Student: Which surface does this minibinder cover? Its target is the proteasome assembly chaperone 4-like protein of Lineus longissimus, or possibly one domain of it.

Target: MTTCDSKNEHATCLINTHTFSDSLLDLEVNFQVIKMEGSFFLWIGKDPNFGNLAMALTTKFEKNPLGTHLHGDRNDDFSITLAQKLAKKTGKQVFVSSCLPDDRQLMPLVEKRVAEEMKVNPDKF

Starting binder: NAREQFLKLLRKLMREVPPDVEKFGDKADDDDDDDDARREPIEEALERVEKTARRFLDDPEFQEAFREFLRSQ

This is the structural model for those sequences.
């Protein structure tokens, strides 16, 4: 049985993870955040599947963050767009994985919910 | 454990495209004729990150480990 210290800085046992959920457009949407040095990973979904994965980062060459698809449907813009917006907002390298219906009304609500959580728990991102 | 396997992937992806953007070049950068300090276009680094991610994510054991990680939360 693995027992870990409560300290979040012990690299071998502790993970800076944060979970939350919300009902958006009558969908129960789950969020999981893993904070790392200078970056974070955000998974968003209903069922525990990896889904699409994208990342984004800011550069000194362009005002808008660069983004790229890492896994899943290259035609899905949800993960990469959210990653770019979060990278611009935080100045960090951001990974986003999503497994949600393709619903244009859902993305703004997800973004708003993430922004609210970052305001309340900034140390988790 | 599942948590450690997933974090290993994330750390590996971060190593391929570190947060320090000074290590990358832009195709429009006039510094391209430096003959000893070859700077990689960021698009090529992102392609390597995608290939690295695919190797991990196409593995059924990793997919199951990720599902277990999500369930444990």

Tutor: It covers a largely hydrophobic stretch of strands and adjoining loops, using three helices and a long loop. All structures and binding effects here are predicted, not measured. Each variant makes substitutions in the template, the best binder so far.

Student: How does Leu10Ser + Arg11Ala look for binding?

Tutor: Poor; predicted binding deteriorates. Leu10, in helix 1, rests against target Ile34, Met36 and Phe41, while Arg11 has no steady partner. The variant cannot be placed reliably, perhaps because serine is too small and polar for that patch.

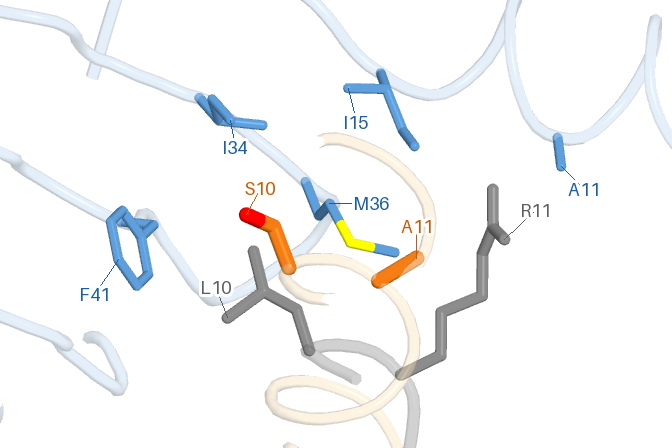
Leu10Ser + Arg11Ala near target Ile34, Met36 and Phe41, with old side chains gray, new ones orange and target residues blue. In every panel, a dashed line is a polar contact in that particular model; the text counts only contacts that most of the models share.

Student: What is the expected outcome of Lys8Ser + Asp29Glu + Leu46Tyr?

Tutor: Probably much improved binding, making this the template. Binder positions 8 and 29 make no steady contact. In helix 2, tyrosine meets target Thr68 as leucine does, and binder Pro18 gains target Phe95. The ring may cover more surface, but its contribution isn't isolated.

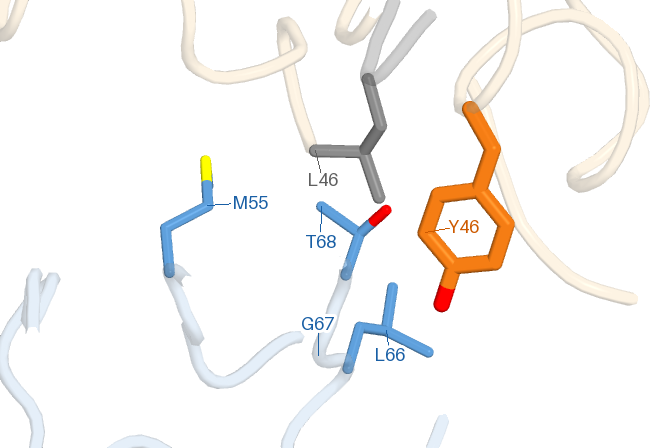
Leu46Tyr beside target Met55, Leu66, Gly67 and Thr68.

Student: Is Leu57Val + Gln63His + Leu70Ile beneficial, detrimental or neutral?

Tutor: Neutral in the prediction, so the template stays. Valine, in helix 2, keeps target Phe50 and His71 but loses target Leu53 and Leu70. In helix 3, His63 grazes target Phe50, and Ile70 retains target Gln32, Trp43 and Pro48.

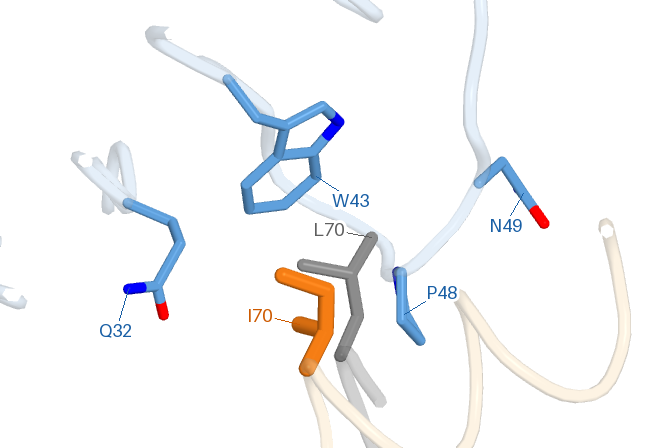
Leu70Ile beside target Gln32, Trp43 and Pro48.

Student: Does Pro18Ala + Leu57Val bind worse than the template?

Tutor: Yes, it is predicted to. The binder's loop proline touches target Met55, Gln93 and Phe95, and alanine loses them all. Valine again loses target Leu70. Both smaller side chains plausibly loosen the fit.

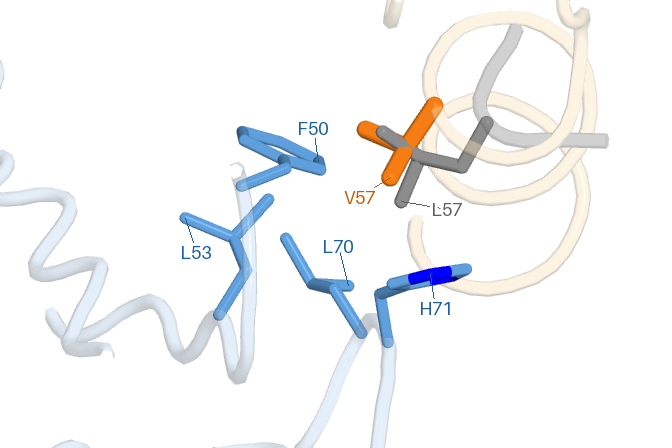
Leu57Val among target Phe50, Leu53, Leu70 and His71.

Student: What's the predicted effect of Gln63His + Leu70Ile?

Tutor: Positive, and strongly so; this becomes the template. Their own contacts hardly change, but binder Arg15 gains hydrogen bonds to target Ser39 and the Glu37 backbone. The same pair gives no gain alongside Leu57Val, suggesting that valine cancels the benefit.

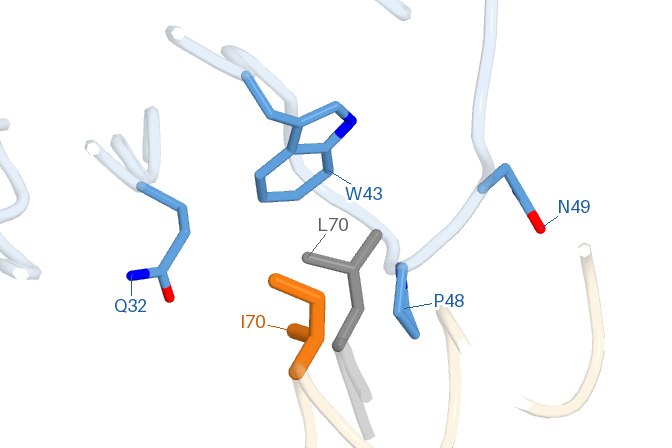
Leu70Ile with target Gln32, Trp43, Pro48 and Asn49.

Student: How does Glu50Asn + Asp58Asn look?

Tutor: Unremarkable, with predicted binding about unchanged, so neither is kept. In helix 2, Asn50 stays against target Leu70 and adds a hydrogen bond to the target's His69 backbone. Asn58 loses a faint contact with target His71.

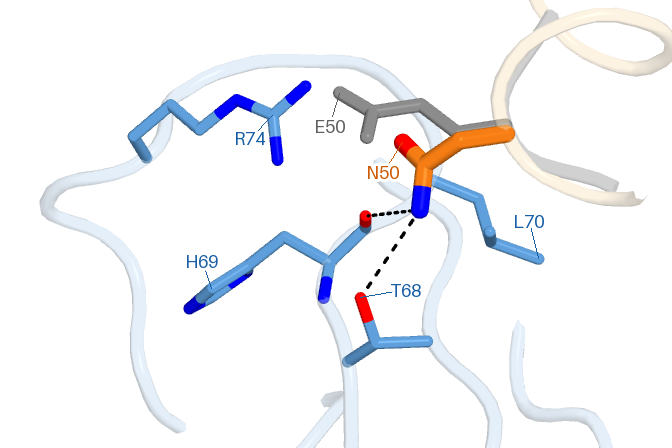
Glu50Asn near target Thr68, His69 and Leu70.

Student: What should I expect from Ala28Met + Arg67Ala?

Tutor: Probably greatly diminished binding. Binder position 28 has no steady contact either way, and position 67 still meets target Pro48. Binder Arg11 loses target Ala11 and Met36, but other contacts form, so the cause is unclear.

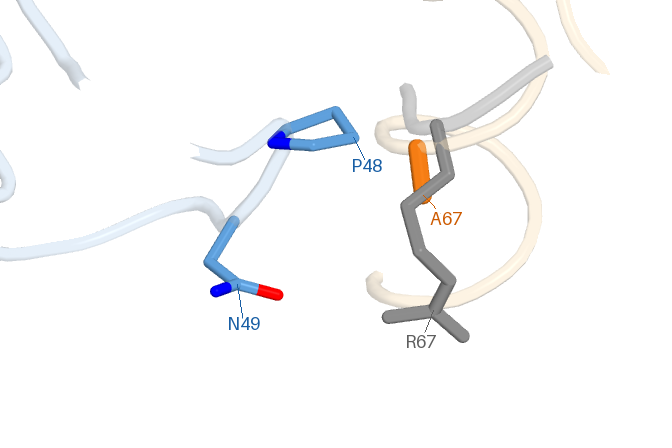
Arg67Ala beside target Pro48 and Asn49.

Student: Which label fits Gly25Pro + Lys27Phe + Tyr46Ile?

Tutor: Detrimental, by a large predicted margin. In this template, Tyr46 spans target Met55, Leu57, Leu66, Gly67 and Thr68, and hydrogen-bonds to the Leu66 backbone. Isoleucine reaches only Thr68. That probably matters, though the loop substitutions also lose light contacts with target Phe61.

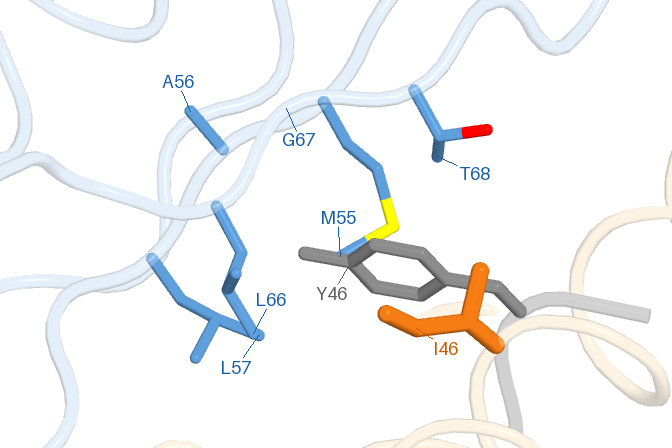
Tyr46Ile with target Met55, Leu57, Leu66 and Thr68.

Student: Is Pro18Ala + Glu50Arg + Gln73Ser worse than the template?

Tutor: Yes, computed binding is worse. Binder positions 18 and 73 only skim the target before and after. Arg50 gains a hydrogen bond to target Thr68, but binder Arg15 and Val17 lose theirs, which may outweigh it.

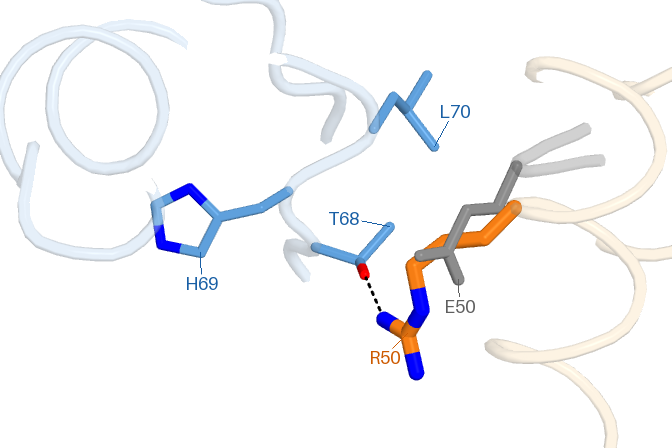
Glu50Arg near target Thr68, His69 and Leu70.

Student: Briefly, what's the effect of Leu10Ile + Ala53Arg?

Tutor: Strongly negative, as modelled. Ile10 keeps target Ile34 and Phe41. Arg53 replaces alanine's light touch with hydrogen bonds to the target backbone at His69 and Leu70, while binder Arg15 loses its own. Arginine's bulk or isoleucine's branching might shift the fit.

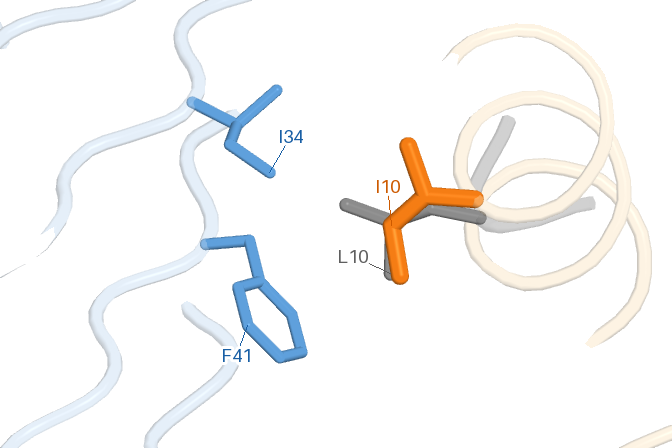
Leu10Ile beside target Ile34 and Phe41.

Student: How does Val21Gln + Tyr46Asn look?

Tutor: Poor; expected binding deteriorates. Binder loop position 21 trades target Thr58 for target Leu57. Asn46 hydrogen-bonds to target Thr68 but gives up tyrosine's other partners, suggesting that a small polar group cannot replace the ring.

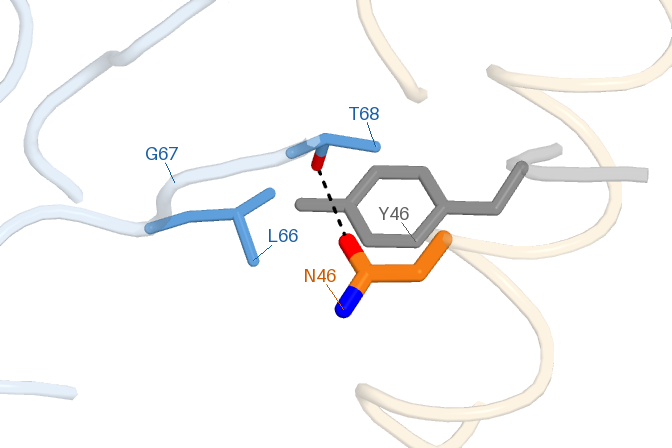
Tyr46Asn near target Leu66, Gly67 and Thr68, with the old binder laid onto the new pose.

Student: What is the expected outcome of Arg3Lys + Leu57Gln?

Tutor: Probably much weaker binding. Lys3 loses only a marginal contact with target Thr17. Gln57 hydrogen-bonds to target His71 but leaves target Phe50, whose ring likely prefers a hydrophobic neighbor.

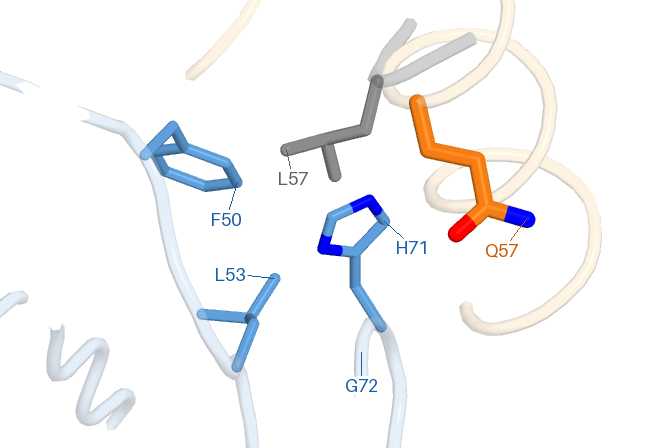
Leu57Gln among target Phe50, Leu53 and His71.

Student: Is Phe6His + Phe24Trp + Phe69His beneficial, detrimental or neutral?

Tutor: Severely detrimental to predicted binding. Binder Phe6 and Phe69 converge on target Ile34 from helices 1 and 3, and loop residue Phe24 meets target Leu57. No dependable arrangement emerges for the variant; histidine may be too polar, or tryptophan too large.

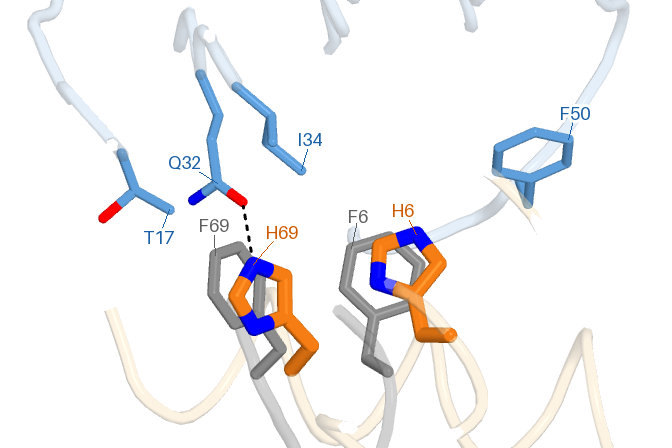
Phe6His + Phe69His near target Thr17, Gln32 and Ile34.

Student: Does Leu10His + Glu50Gln bind worse than the template?

Tutor: Yes, far worse by prediction, and its placement is uncertain. Binder Glu50, against target Leu70, appears to tolerate asparagine, so suspicion falls on putting polar histidine where leucine meets target Ile34 and Phe41.

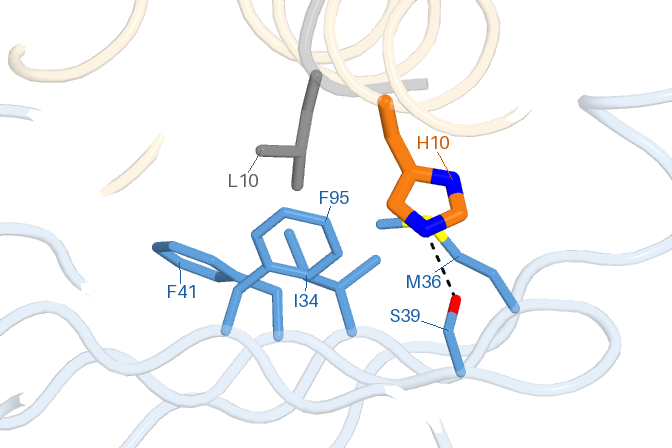
Leu10His among target Ile34, Met36 and Phe41.

Student: What's the predicted effect of Arg3Lys + Leu7Lys + Leu57Tyr?

Tutor: Negative, sharply so, with no trustworthy bound structure. Binder Arg3 is peripheral, but Leu7 lies against target Ile15, Thr17 and Ile34, where a charge would plausibly be costly. Tyrosine might also crowd target Phe50 and His71.

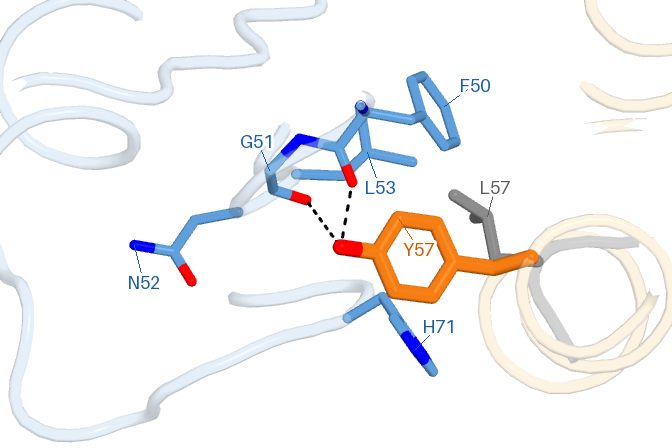
Leu57Tyr near target Phe50, Leu53 and His71.

Student: How does Met14Trp + Phe69His look?

Tutor: Very poor; predicted binding falls steeply, and the new contacts are uncertain. Flexible Met14, in helix 1, nestles among target Met36, Ser39, Phe40, Phe41 and Phe95, where rigid tryptophan may not fit. Losing binder Phe69 beside target Ile34 could also be responsible.

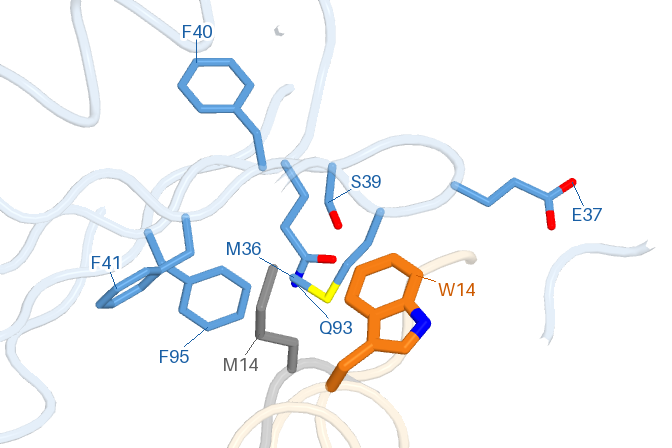
Met14Trp among target Met36, Ser39, Phe41 and Phe95.

Student: What should I expect from Asp26His + Asp58Glu + Gln73Phe?

Tutor: Probably greatly diminished binding. Binder positions 26 and 58 lose faint contacts, while the terminal phenylalanine settles against target Thr17 and Gln32. Helix 1 contacts also shift, but nothing clearly explains so large a drop.

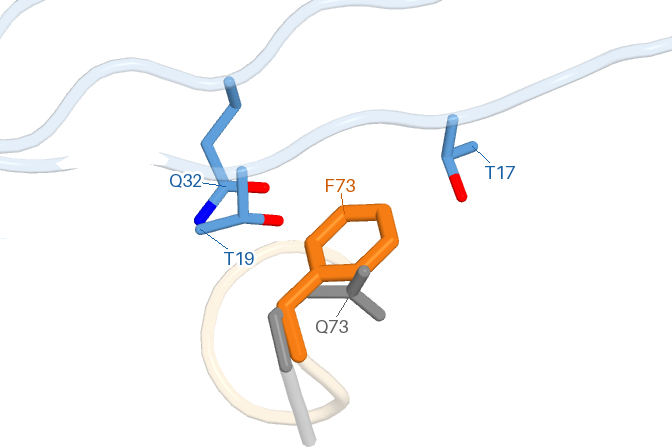
Gln73Phe beside target Thr17, Thr19 and Gln32.

Student: Which label fits Pro19Phe + Leu57Ile?

Tutor: Detrimental, as computed. Ile57 keeps target Phe50 and His71. Binder position 19 moves from target Gly38 to target Leu57 and Leu66, and binder Arg15 loses its hydrogen bonds, so a rearranged loop may be the cost.

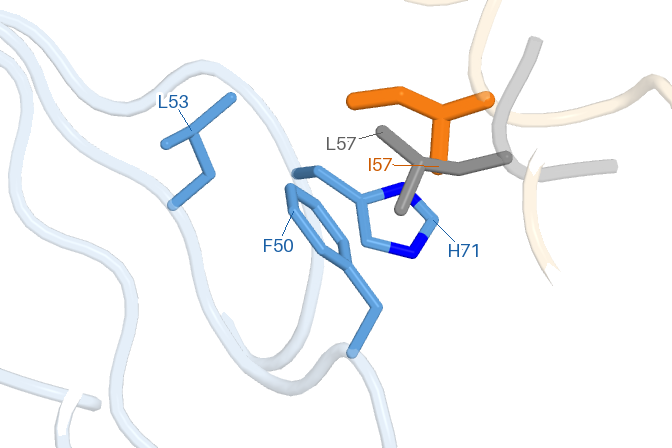
Leu57Ile near target Phe50, Leu53 and His71.

Student: Which design is best overall?

Tutor: The one carrying Lys8Ser + Asp29Glu + Leu46Tyr + Gln63His + Leu70Ile. It has a confidently modelled interface and is predicted to bind far better than the start.

Final binder: NAREQFLSLLRKLMREVPPDVEKFGDKAEDDDDDDDARREPIEEAYERVEKTARRFLDDPEFHEAFREFIRSQ

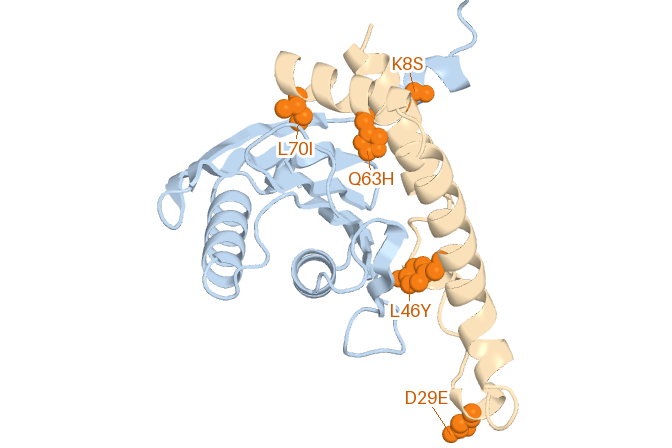
The final complex, with the target pale blue, the binder pale orange and side chains that differ from the start as orange spheres.

Student: So what does this target want from a binder?

Tutor: The predictions favor closely fitted hydrophobic side chains. Binder Phe6, Leu7, Leu10, Met14 and Phe69 cover the patch around target Ile34 and Phe41, while binder Phe66 and Ile70 meet target Trp43 and Pro48. Helix 2 does best with a broad, hydrogen-bonding tyrosine at 46 and with leucine at 57, beside target Phe50. Binder Arg15 adds polar links to target Glu37 and Ser39.

Because the substitutions come in groups, most single-position preferences are inferences. Still, the predictions argue against polar or charged groups in the hydrophobic patch, shrinking binder positions 46 or 57, and bulky rings at 14 or 57. An extra hydrogen bond does not appear to repay lost packing.